# Nanobody substitutions against a Psychrobacillus soli transcriptional repressor

Target, a transcriptional repressor from Psychrobacillus soli (possibly a single domain): MSMMLQDRMNEISQVVIKKGYKMTVQRKITVQIFLEHPNGHLSSKEVYFLAKVKYPDVGIATIYRNLDLLTKIHIIEKTNFGNRLSFFDLCNEK

Starting nanobody: QVQLVESGGGLVQPGRSLRLSCAASGYNFSYSLVAWYRQAPGKQRELVASILADGSPIYADSVKGRFTISRDNGKNTVYLQMNSLKPEDTAVYYCNVVAYDYWGQGTQVTVSS

The site centers on a target helix bearing Lys45, Glu46, Phe49 and Leu50, flanked by loop residue His37 and strand residue Leu85. Nanobody residues from all three binding loops (CDR1 to CDR3) and the framework meet it. Numbering is sequential along each chain, not by an antibody scheme.

All structures and outcomes here are model predictions, not experimental results. Each design is built on and compared with the reference, the best design so far.

## 1. Tyr100 to Thr

The Tyr100 to Thr variant is predicted to perform on par with the reference, which remains the starting nanobody. In CDR3, tyrosine rests against target Leu85, whereas the smaller threonine makes no lasting contact. The ring therefore appears dispensable.

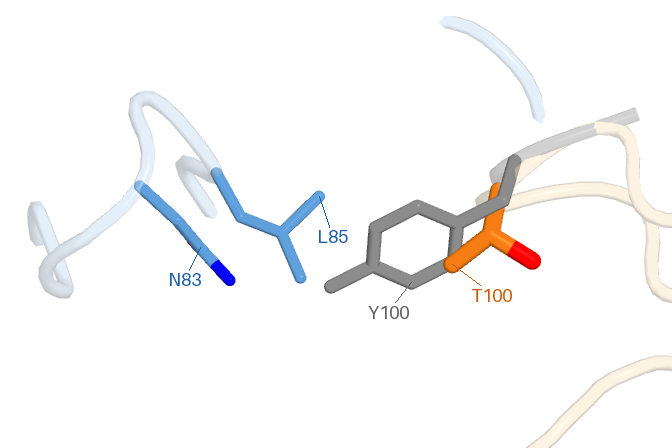
Tyr100 to Thr near target Asn83 and Leu85, with the old side chain gray, the new one orange and target residues blue. Only one of the repeated predictions is pictured each time, with dashes for its possible hydrogen bonds; only those that persist from model to model count as bonds in the text.

## 2. Ser50 to Leu and Ala99 to His

With Ser50 to Leu and Ala99 to His, the nanobody is expected to bind far less avidly than the reference. Originally, Ser50 in CDR2 meets target Phe49, and Ala99 in CDR3 meets target Glu46. The variant has no reliable placement and is dropped. Both replacements are larger and may crowd the helix, but either could be responsible.

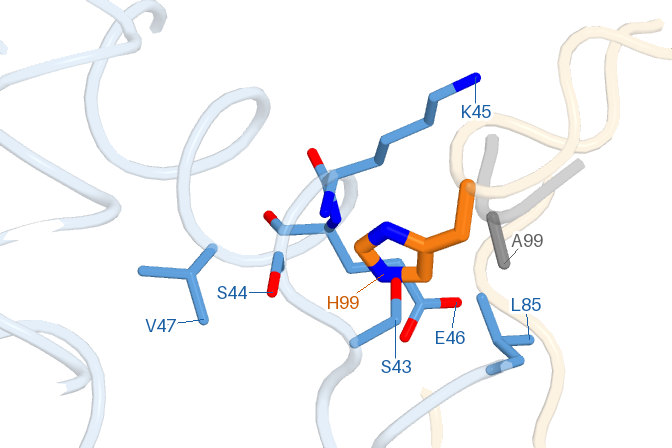
Ala99 to His, with the variant laid onto the earlier design's pose, near target Lys45, Glu46 and Leu85.

## 3. Tyr27 to Thr and Phe29 to Ile

Tyr27 to Thr with Phe29 to Ile gives tighter predicted binding, and this design becomes the reference. Neither CDR1 position holds a steady target contact before or after, so contacts do not explain the gain. Replacing the rings may alter the loop's shape, though the two contributions cannot be separated.

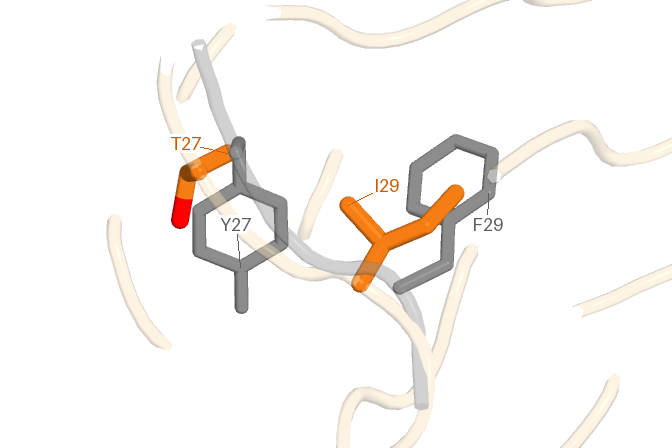
Tyr27 to Thr and Phe29 to Ile, with no target residue close enough to be drawn.

## 4. Tyr100 to Gly

The Tyr100 to Gly variant loses predicted affinity and is set aside. Packing on target Leu85 gives way to a faint touch on target Lys45. Threonine gave up the same packing without penalty, so glycine's added backbone flexibility is the likelier cause.

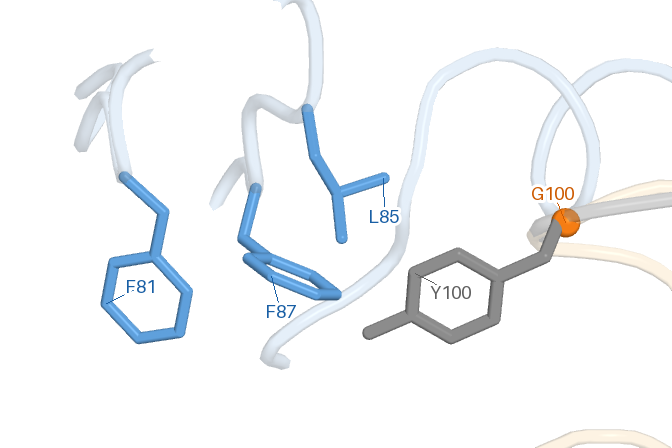
Tyr100 to Gly near target Phe81, Leu85 and Phe87.

## 5. Tyr100 to Lys

Tyr100 to Lys yields a worse predicted binder, leaving the reference unchanged. Like tyrosine, lysine lies against target Leu85, so lost contact is not the explanation. Its positive charge may be unwelcome in a loop that sits beside target Lys45.

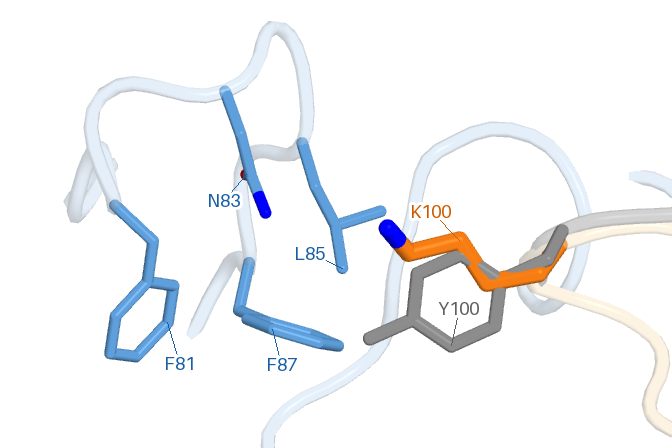
Tyr100 to Lys near target Phe81, Asn83, Leu85 and Phe87.

## 6. Ile58 to Val

Against the target, the Ile58 to Val variant is computed to perform worse than the reference and is not kept. In CDR2, isoleucine grazes target Leu50 and Val53, while valine, one carbon shorter, reaches only Val53. Even marginal hydrophobic cover of this helix may be useful.

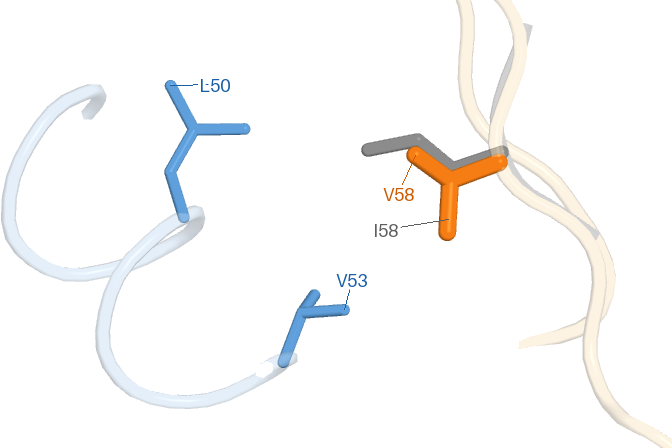
Ile58 to Val near target Leu50 and Val53.

## 7. Leu33 to Trp and Ile58 to Tyr

The variant combining Leu33 to Trp and Ile58 to Tyr is predicted to bind much less avidly and is discarded. In the reference, Leu33 of CDR1 packs against target Glu46, Phe49 and Leu50 and forms a backbone hydrogen bond with Glu46, while Ile58 skims Leu50 and Val53. With both aromatics, no dependable pose emerges. Excess bulk is plausible at either position.

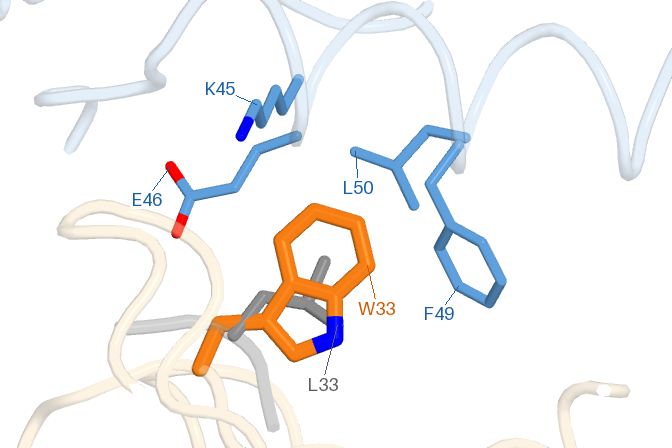
Leu33 to Trp near target Lys45, Glu46, Phe49 and Leu50.

## 8. Leu33 to Ile

Leu33 to Ile is essentially indistinguishable from the reference in predicted binding, so leucine stays. Its isomer preserves the backbone hydrogen bond and the packing on target Glu46, Phe49 and Leu50. Elsewhere, nanobody Ser32 gains a hydrogen bond to Glu46, and nanobody Asp101 packs and forms a salt bridge with target Lys45, without net benefit.

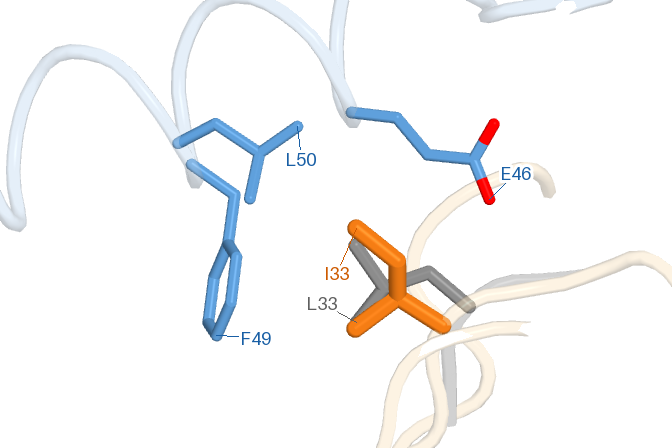
Leu33 to Ile near target Glu46, Phe49 and Leu50.

## 9. Ala35 to Tyr and Tyr100 to Trp

With Ala35 to Tyr and Tyr100 to Trp, the nanobody loses a great deal of predicted affinity, and the reference stands. Ala35 in CDR1 had contacted target Phe49, and Tyr100 target Leu85; the variant's position on the target is uncertain. A tyrosine may not fit where a methyl group meets Phe49, although tryptophan could also be at fault.

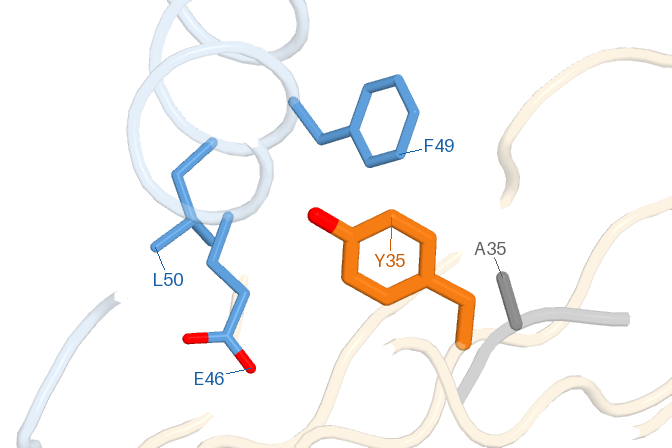
Ala35 to Tyr near target Glu46, Phe49 and Leu50.

## 10. Leu33 to Asn

Leu33 to Asn makes a far worse predicted binder and is not retained. Leucine's contacts with target Glu46, Phe49 and Leu50 give way to a complex that cannot be modelled confidently. Asparagine is similar in size but polar. Since isoleucine is tolerated, this position appears to need a hydrophobic side chain against Phe49 and Leu50.

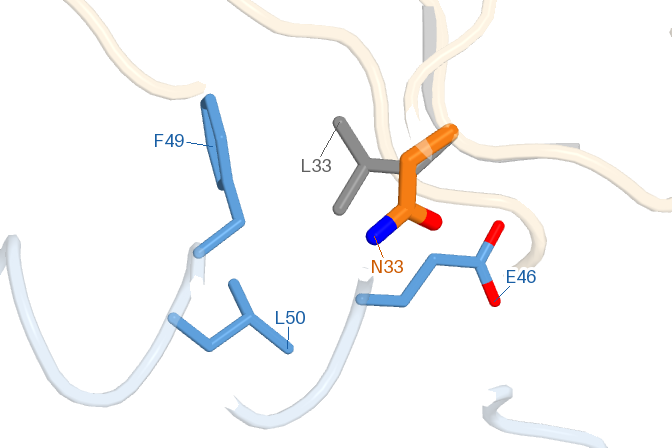
Leu33 to Asn, with the variant laid onto the earlier design's pose, near target Glu46, Phe49 and Leu50.

## 11. Val98 to Arg and Asp101 to Tyr

The variant with Val98 to Arg and Asp101 to Tyr is predicted to perform far worse than the reference and is dropped. Before the change, these CDR3 residues face the helix: Val98 contacts target Lys45, Glu46 and Phe49, and Asp101 brushes Lys45.

Afterward, the nanobody adopts a different pose. Arg98 forms a salt bridge with target Glu46, hydrogen bonds to the backbone of His41, and packs on His41 and Phe87. Tyr101 lies against target Phe81 and hydrogen bonds to its backbone. These new contacts apparently cannot compensate for the original fit, and neither substitution can be singled out.

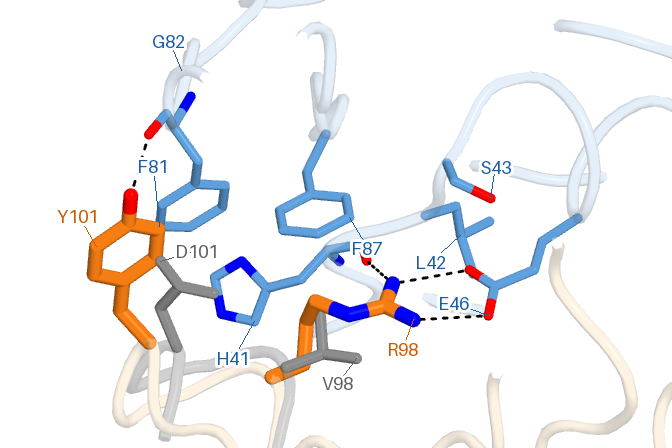
Val98 to Arg and Asp101 to Tyr, with the old binder laid onto the new pose, near target His41, Glu46, Phe81 and Phe87.

## 12. Ser32 to Phe

The Ser32 to Phe variant is expected to bind more avidly and becomes the reference. In CDR1, serine only just reaches target Glu46, whereas phenylalanine settles against Leu85 and Phe87 on the target's strands. The ring probably helps by covering this hydrophobic patch beside the helix.

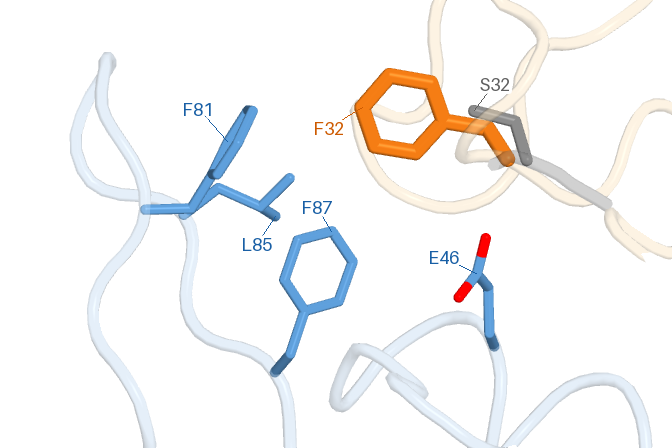
Ser32 to Phe near target Glu46, Phe81, Leu85 and Phe87.

## 13. Ala99 to Ser and Tyr100 to Pro

Ala99 to Ser with Tyr100 to Pro gives far looser predicted binding, and neither is kept. In the reference, Ala99 contacts target Glu46 and Leu85, and Tyr100 also meets Leu85. The variant finds no convincing pose. Proline may distort CDR3, or serine's hydroxyl may sit poorly in the packed space.

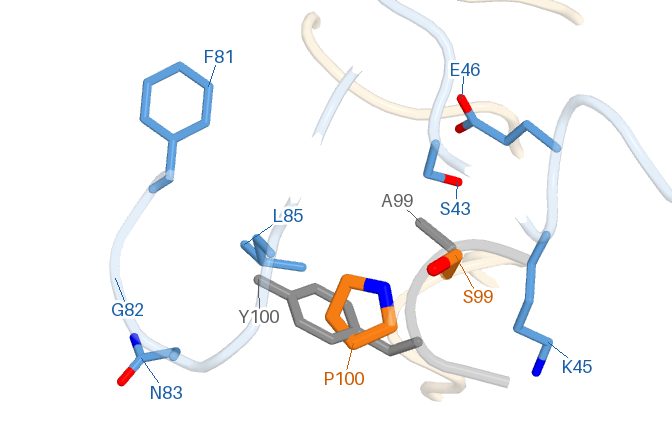
Ala99 to Ser and Tyr100 to Pro near target Lys45, Glu46, Phe81 and Leu85.

## 14. Phe32 to Ile

The Phe32 to Ile variant suffers a large loss of predicted affinity, so phenylalanine stays. Isoleucine gives up target Leu85 and Phe87 and, like the original serine, merely grazes Glu46. Hydrophobicity alone seems insufficient: the patch probably needs the reach and flat face of a ring.

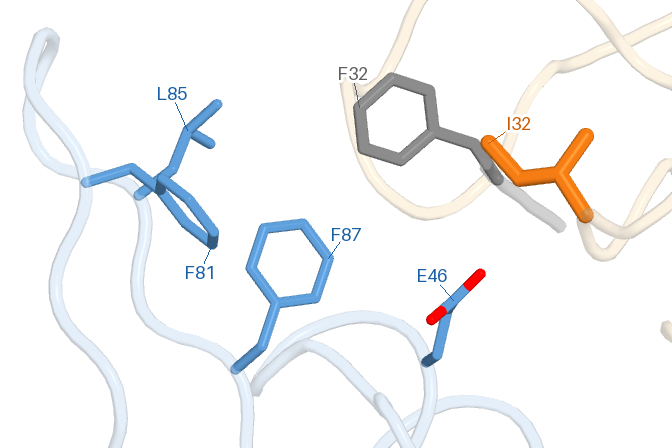
Phe32 to Ile near target Glu46, Phe81, Leu85 and Phe87.

## 15. Pro57 to Ala

Pro57 to Ala brings no appreciable change in predicted binding, and the reference keeps proline. Neither residue makes sustained target contact from this CDR2 position, and proline's backbone constraint appears unnecessary.

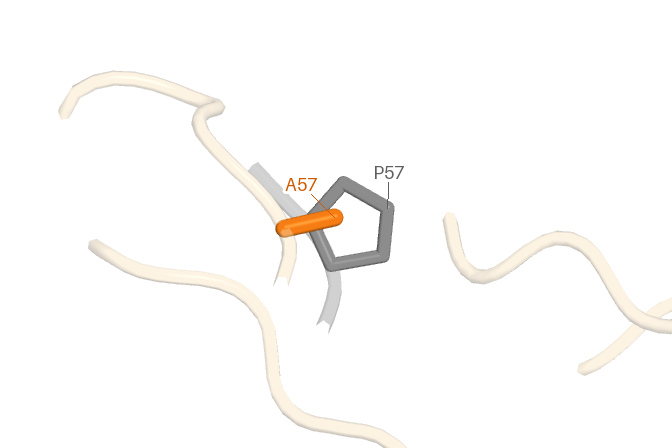
Pro57 to Ala, with no target residue close enough to be drawn.

## 16. Tyr100 to Ser

The Tyr100 to Ser variant is computed to perform on par with the reference and does not replace it. Serine loses the packing on target Leu85 and only brushes Lys45. Glycine had the same contacts but fared worse, which supports flexibility as the cause of that loss.

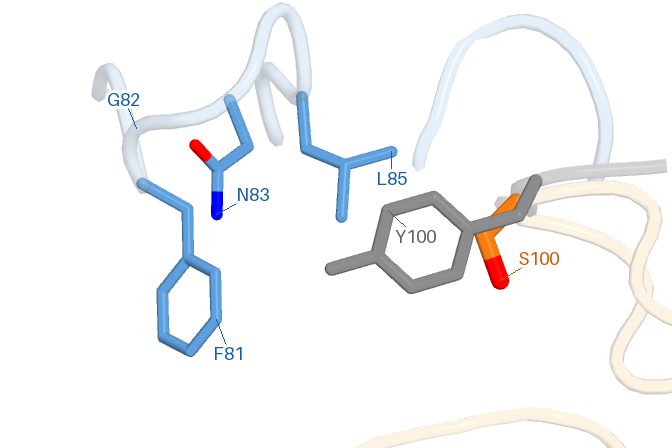
Tyr100 to Ser near target Phe81, Gly82, Asn83 and Leu85.

## 17. Tyr100 to Glu

The Tyr100 to Glu variant is predicted to bind more avidly and becomes the reference. Glutamate makes only slight contact with target Leu85, where tyrosine packed, so contacts do not account for the gain. The contrast with lysine suggests that negative charge is favored, perhaps through longer-range attraction to target Lys45, although no salt bridge is seen.

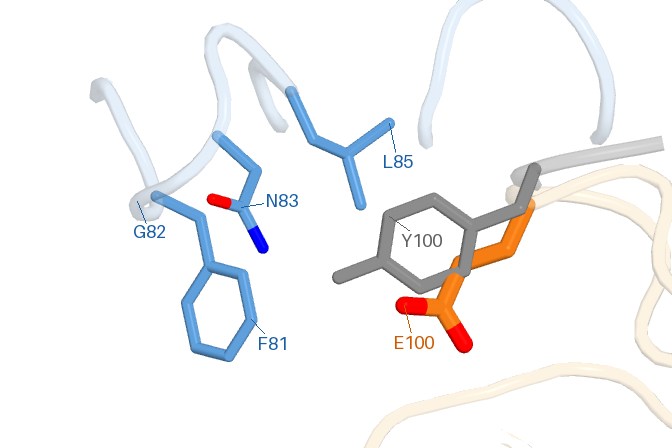
Tyr100 to Glu near target Phe81, Gly82, Asn83 and Leu85.

## The final design

The best design carries Tyr27 to Thr, Phe29 to Ile, Ser32 to Phe and Tyr100 to Glu. Its interface is confidently modelled, and its predicted binding is far better than that of the starting nanobody.

Final sequence: QVQLVESGGGLVQPGRSLRLSCAASGTNISYFLVAWYRQAPGKQRELVASILADGSPIYADSVKGRFTISRDNGKNTVYLQMNSLKPEDTAVYYCNVVAEDYWGQGTQVTVSS

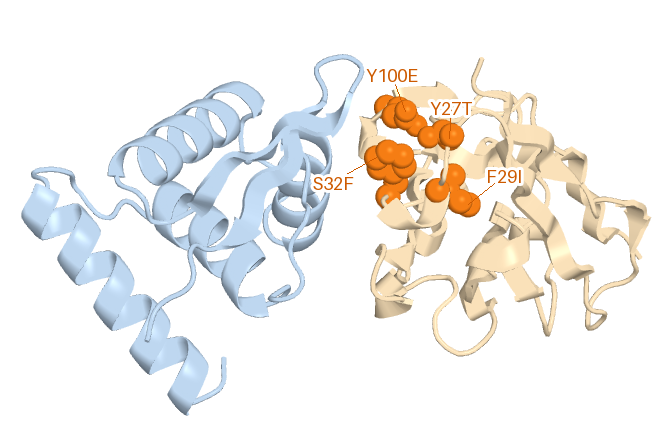
The whole final complex, with the target pale blue, the binder pale orange and side chains that differ from the start as orange spheres.

## What the predictions favor

The predictions favor close, largely hydrophobic packing on the target helix. Nanobody Leu33, Ala35, framework Leu47, Ser50 and Val98 surround target Phe49, while nanobody Leu52 covers target His37 and Leu50, and Ala99 meets target Glu46. Position 33 suits leucine or isoleucine, both of which keep the backbone hydrogen bond to Glu46, and position 58 prefers isoleucine to valine.

On the target's strands, Leu85 and Phe87 favor phenylalanine at nanobody position 32, with neighboring Tyr31 resting on target Phe81. Position 100 does best with glutamate and tolerates serine or threonine. Away from the interface, Thr27 and Ile29 are favored as a pair.

The predictions disfavor asparagine at 33, isoleucine at 32, and glycine or lysine at 100. Every design that enlarges a helix-facing residue at 33, 35, 50, 98 or 99 fares far worse, though each carries a second substitution, so added bulk there is a likely hazard rather than an isolated cause.